Interviewer: The target is bacterial rRNA small subunit methyltransferase H: MAQIYQAIRIEVNQEIEALKEFLLQTPEILKQGGRLSFISYHSLEDRLVKRFIRNGLFEGEPERDMFGNFEVPLKKINGLIVPTKEEIKKNNRARSAKLRIAEKL

The starting minibinder is: QREPAAAIVVVKVPKDAEPPEIPESFLRAIKENVRGRPVRILAARGGEPPHPVRPSESEGSRAAERQVTDFLASQ

In silico complex, binder last:
């Protein structure tokens, strides 16, 4: 039991770390004003994208200046976009799909 | 050194299953938000990082890339 859970957890962590490394590169890839559209099929992946767009971080809260402001590399363009009910009926596996769109500041 | 991109579309496809077709509502939202900018599409399976220079080798990743490319070129 414990060995099986540990092996699964290690594999998931490697995927998560790879996604974090990629997300950190997106502001370097994009022009100022450029657009990121990110489609994921797992809530763990979506959480990382969401937090990176909102906070510029994957965990915790950003450091704020004297005025309560903080800098982030990407700005949210839309909130979470999910499939329509009709799309899920056509393909139930689409249920987990999520889209987020951001702009490089 | 690569030129900065005007738009990127990233598709992280499921690792252990054939990916479902990307919802048309997502493709419409993407097309509206890229507004005719040149688009770089980055698709990767679970367990693989999206590669900014090279496309993913998996069939699911190639299919996802084709779907986005075809939709953006339509209409």

All structures and outcomes here are computed predictions, not measurements.

True or false: V11→K with P52→M in the binder would favor binding.

Designer: False; predicted binding is far worse. Binder position 11 trades packing against target I39 for a salt bridge with target E45, while M52 loses proline's contact with target I29. The binder shifts, and its A5 loses backbone hydrogen bonds to target I29 and K31. The new charge pair apparently cannot compensate.

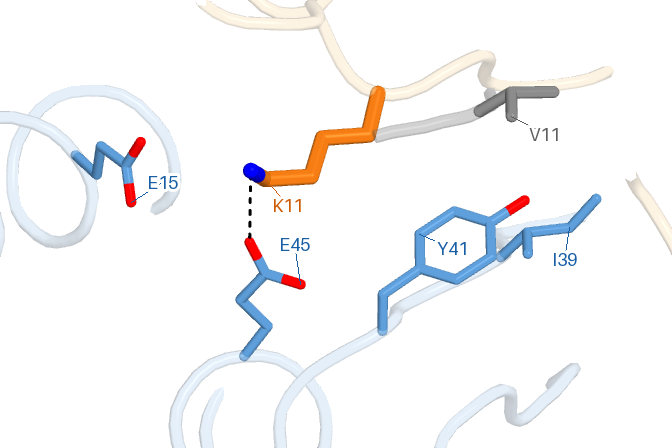
V11→K, with the old side chain gray, the new one orange, and target E15, I39, Y41 and E45 blue. Dashes in these pictures mark polar contacts in a single prediction; the text follows the consensus of the predictions, so the two can differ.

Interviewer: Good or bad for binding: A5→D with R37→Y?

Designer: Neither, by prediction, so the starting design remains the incumbent. Binder D5 keeps those backbone bonds and adds packing against target I29. Binder Y37 removes a positive charge near target R35 but finds no lasting contact.

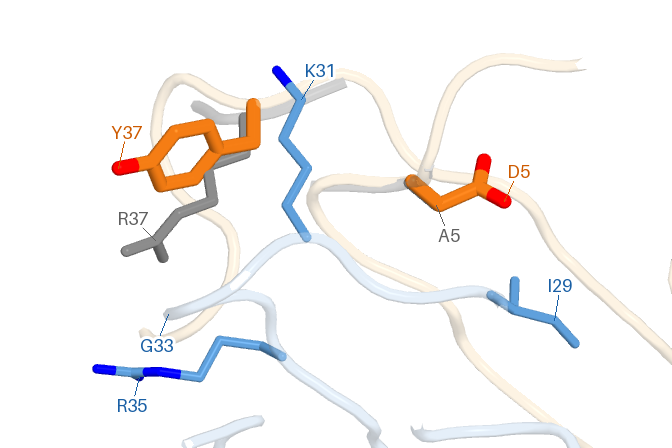
A5→D and R37→Y with target I29, K31, G33 and R35.

Interviewer: Where does A7→I with E24→F stand relative to the incumbent?

Designer: Behind it in predicted binding. Binder I7 now rests against target R35, and binder F24 keeps the backbone bond to target E87. Binder N33 loses its backbone bond to target R35, perhaps through crowding, though either mutation could be responsible.

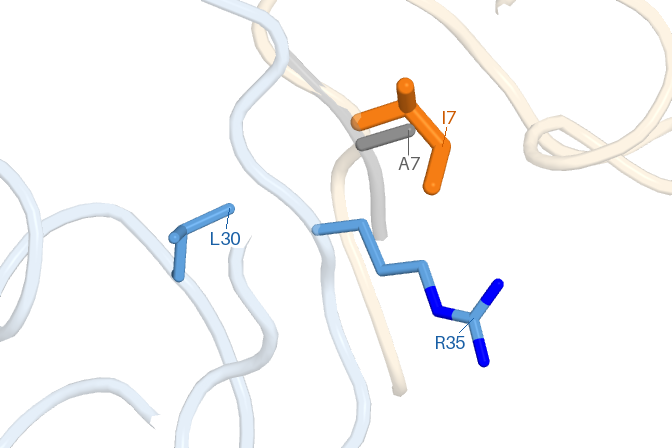
A7→I with target L30 and R35.

Interviewer: Might I8→P with V11→L bind more poorly?

Designer: Yes, much poorer binding is expected. Binder I8 lies in the first strand, pairing with the backbone of target R35 and S37. Proline lacks an amide hydrogen, and the bond to target R35 disappears, along with packing against target I29 and binder A5's backbone bonds. Binder L11 still meets target I39, making proline the likelier cause.

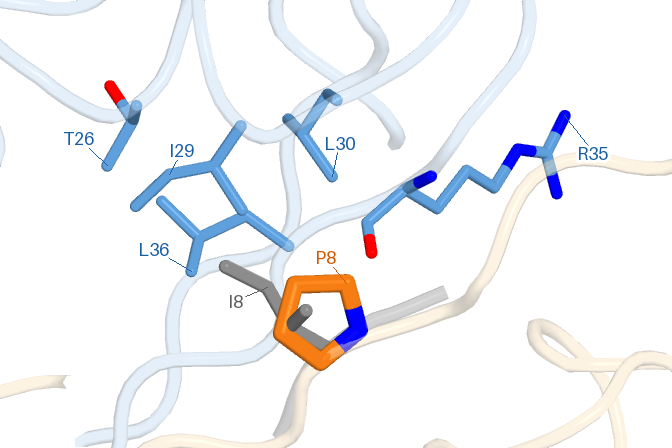
I8→P with target T26, I29, L30, R35 and L36.

Interviewer: If built, would P4→E with P20→A beat the incumbent?

Designer: Probably not; they are predicted to be even. In the binder's loops, E4 still touches target K31, while A20 stays against target Y41 but loses the backbone bond to it and the contact with target R93. Neither proline seems essential.

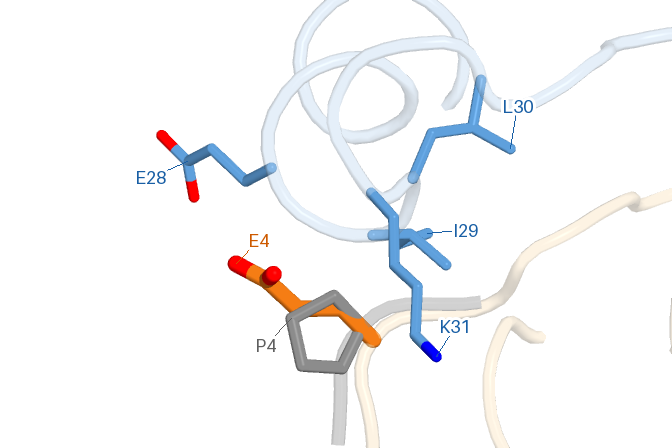
P4→E with target E28, I29, L30 and K31.

Interviewer: Does A43→V with G46→S make the association less stable?

Designer: No, the modelled association becomes more stable, and both mutations carry forward. Binder G46 only grazes target E15, whereas serine gives that loop a hydroxyl and a hydrogen bond to it. Binder V43, in the second strand, makes no sustained target contact, just like alanine. Serine plausibly supplies the gain, but it is never tested alone.

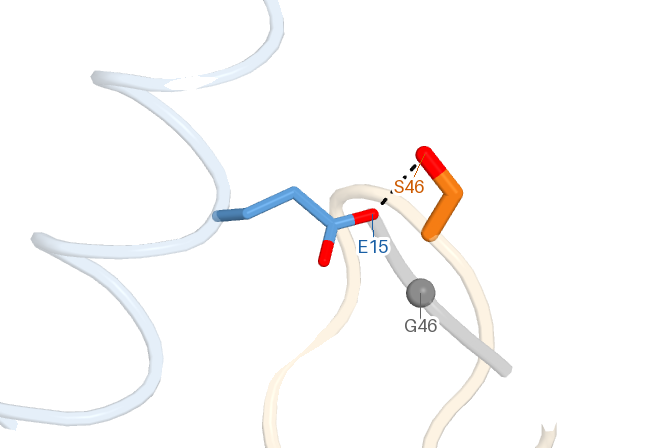
G46→S with target E15.

Interviewer: True or false: relative to this new incumbent, E18→D with L42→I would favor binding.

Designer: False; the pair is predicted to weaken it. Binder position 18 still only brushes target R93, and position 42 in the second strand still meets target F22. Isoleucine branches closer to the backbone and may fit that ring less well, but the contacts give no clear explanation.

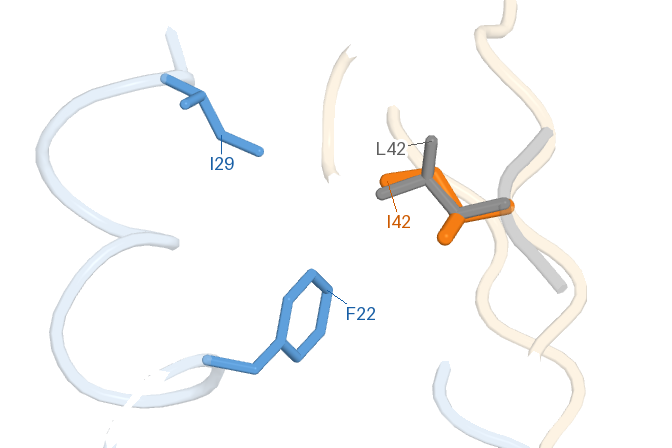
L42→I with target F22 and I29.

Interviewer: Is N33→G with E48→K good or bad for binding?

Designer: Neither, as computed. Glycine in the binder's first helix gives up a backbone bond to target R35 and packing against target R35 and I101, suggesting these are dispensable. Binder position 48 hardly reaches target A18 with either charge.

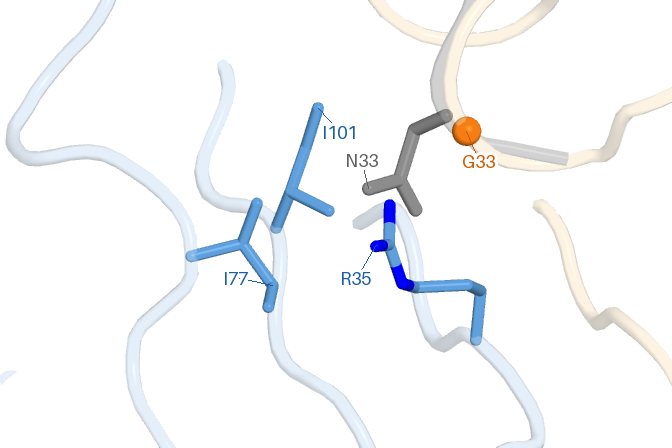
N33→G with target R35, I77 and I101.

Interviewer: Where does I22→F with I30→Y stand?

Designer: Far behind the incumbent in predicted binding. Binder F22 retains contact with target I39, while Y30 in the helix keeps target S37 but loses target L99. Binder K12 also loses its backbone bond to target I39. The rings may be too bulky to fit beside the paired strands.

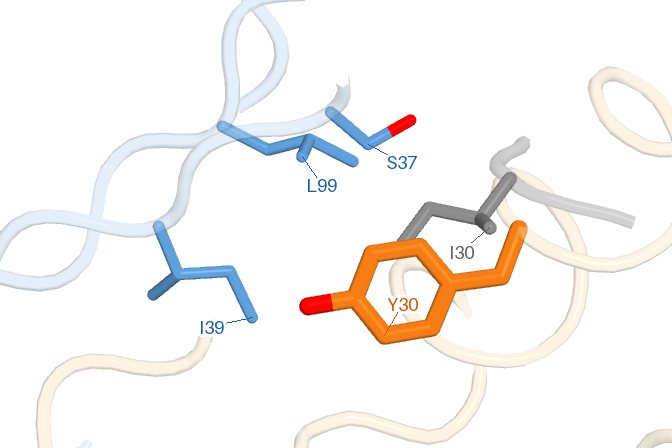
I30→Y with target S37, I39 and L99.

Interviewer: Might R37→E with P50→I bind more poorly?

Designer: Yes, poorer binding is expected. Binder E37 could in principle attract target R35, yet it loses arginine's packing there and forms no salt bridge. Binder I50 lies against target F22 as proline does, but may hold its loop less firmly.

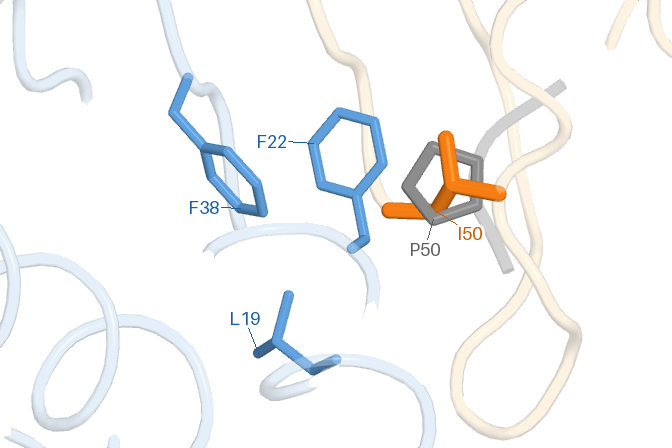
P50→I with target L19, F22 and F38.

Interviewer: Assuming P20→I with P49→T were built, would it beat the incumbent?

Designer: Most likely, yes; predicted binding improves, and both mutations are kept. Binder I20 preserves packing against target Y41, and binder T49 lightly touches target F22 as well as target A18. Along the binder's first strand, V11 regains target I39 and K12 gains target S40. The benefit may come from a better seated strand, though neither mutation can be credited alone.

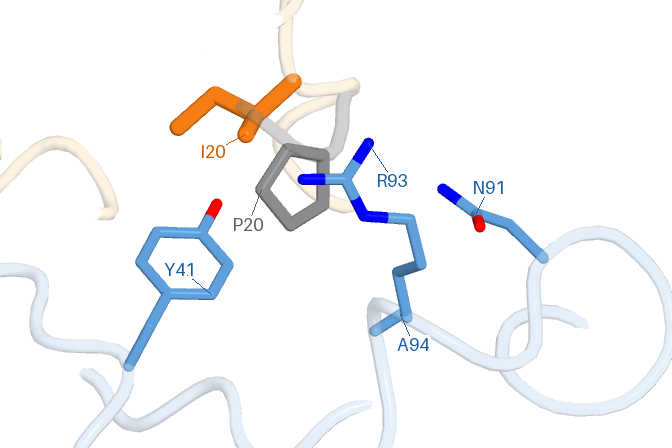
P20→I with target Y41, N91, R93 and A94.

Interviewer: Does E18→S with P50→L make the association less stable?

Designer: Yes, predicted stability falls. Binder position 18 remains marginal at target R93, and binder L50 keeps contact with target F22, while binder K12 loses target S40. Replacing this proline again accompanies a decline, suggesting that a hydrophobic contact alone is insufficient.

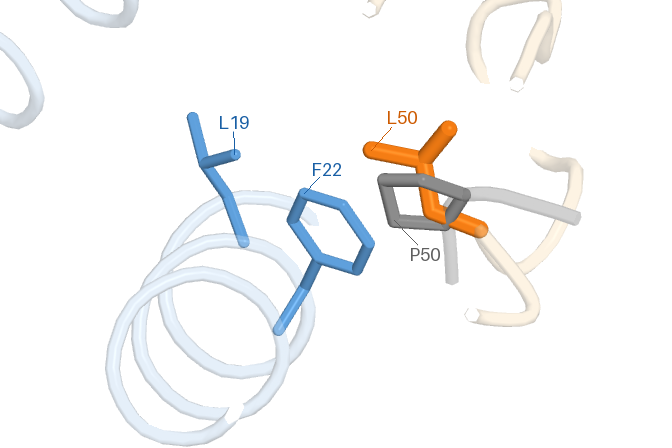
P50→L with target L19 and F22.

Interviewer: True or false: K15→R with N33→A would favor binding.

Designer: False; predicted binding is about the same. Binder R15 keeps the loop's salt bridge to target E11 and adds one to target E15. Binder A33 retains target I101 but lets go of target R35. These effects may cancel, or both may be small.

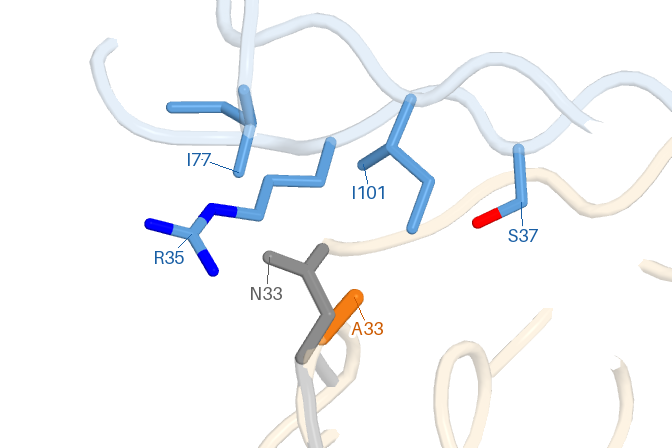
N33→A with target R35, S37, I77 and I101.

Interviewer: Good or bad: E21→P with P50→L?

Designer: Bad for predicted binding. Binder P21 turns a glancing contact with target N91 into packing, and binder L50 still meets target F22, but binder K12 again loses target S40. Declines with different partner mutations strengthen the inference that binder P50 usefully shapes its loop.

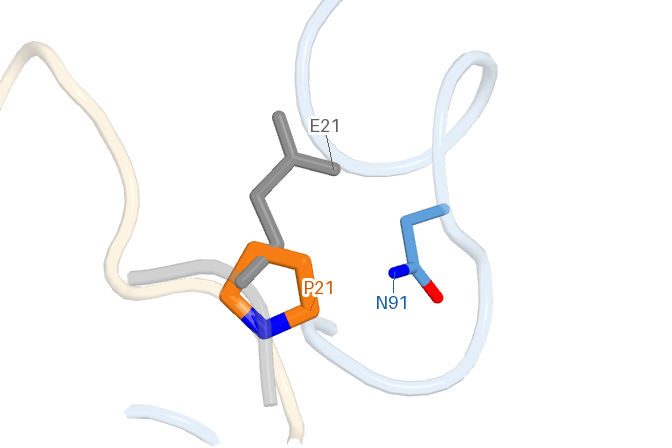
E21→P with target N91.

Interviewer: Where does A5→P with L42→A stand against the incumbent?

Designer: Far behind, as modelled. Binder P5 touches target G33 but forfeits the backbone bonds to target I29 and K31, which aspartate preserves. Binder A42 still reaches target F22, with much less hydrophobic surface to offer. Both changes could contribute.

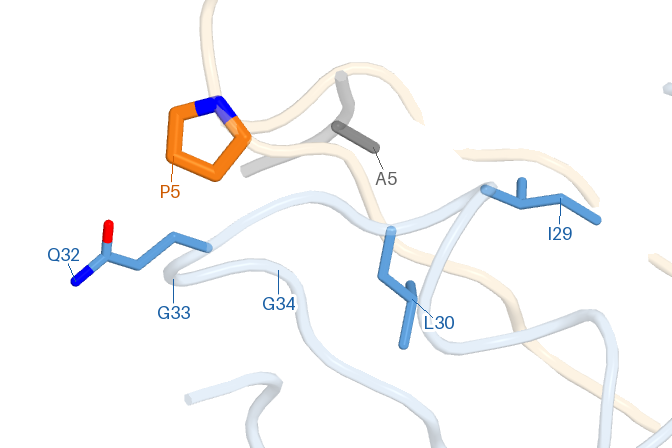
A5→P with target I29, L30, Q32, G33 and G34.

Interviewer: Might K12→H with F26→V bind more poorly?

Designer: No; similar binding is expected, and the incumbent stays. Binder H12 loses the salt bridge to target E45 but keeps its packing and its backbone bond to target I39. Binder F26 spans target I39, I81, V82, P83, A97, K98 and L99; valine retains only target I39 and L99. New contacts elsewhere, including binder P14 against target H42, may compensate.

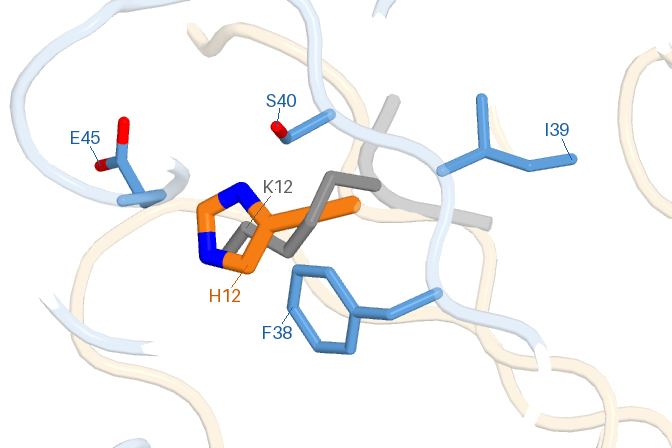
K12→H with target F38, I39, S40 and E45.

Interviewer: Does A7→V with I22→V make the association less stable?

Designer: Yes, far less stable in the prediction. Binder position 7 scarcely touches target R35 either way, while shortening binder I22 nearly removes its contact with target I39. That loss is a plausible cause, although both substitutions at binder A7 also accompany declines.

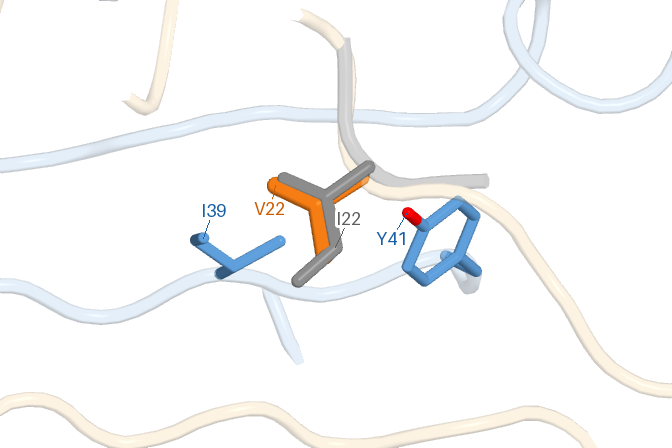
I22→V with target I39 and Y41.

Interviewer: Which design comes out best overall?

Designer: The one carrying P20→I, A43→V, G46→S and P49→T. Its interface is confidently modelled, and its predicted binding is far better than the starting design's.

Its sequence is: QREPAAAIVVVKVPKDAEPIEIPESFLRAIKENVRGRPVRILVARSGETPHPVRPSESEGSRAAERQVTDFLASQ

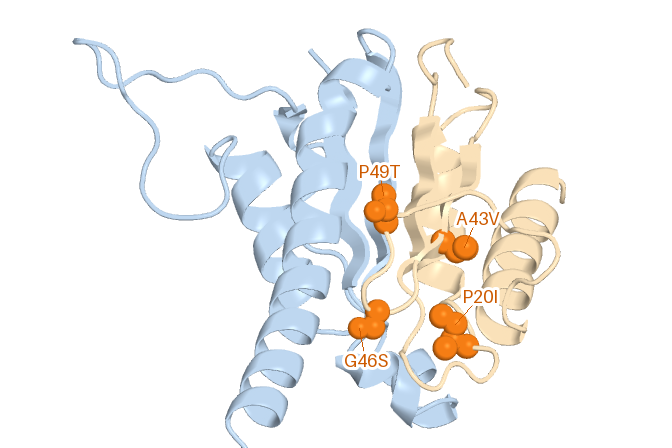
The final complex, with the target pale blue, the binder pale orange, and side chains that differ from the start as orange spheres.

Interviewer: What does this target want from a binder?

Designer: The predictions favor an extended binder segment, from A5 to K12, whose backbone bonds to target I29, K31, R35, S37 and I39. Aliphatic side chains at binder I8, V10 and V11 pack along it. Beside that strand, they favor isoleucine at binder positions 22 and 30, against target I39 and L99 respectively, and binder L42 and P50 against target F22. The improvements come with a hydrogen bond donor at binder position 46, facing target E15, and isoleucine at binder position 20, facing target Y41. Because mutations come in pairs, these individual preferences remain inferences.

Binder positions 4, 33 and 48 appear tolerant, and even binder F26 can shrink in one pairing. The predictions disfavor variants with proline at binder position 5 or 8, lysine at 11, branched residues at 7, aromatic rings at 22 and 30, valine at 22, or replacements for binder L42 and P50. Preserving backbone pairing and closely fitted hydrophobic contacts appears to matter more than adding salt bridges.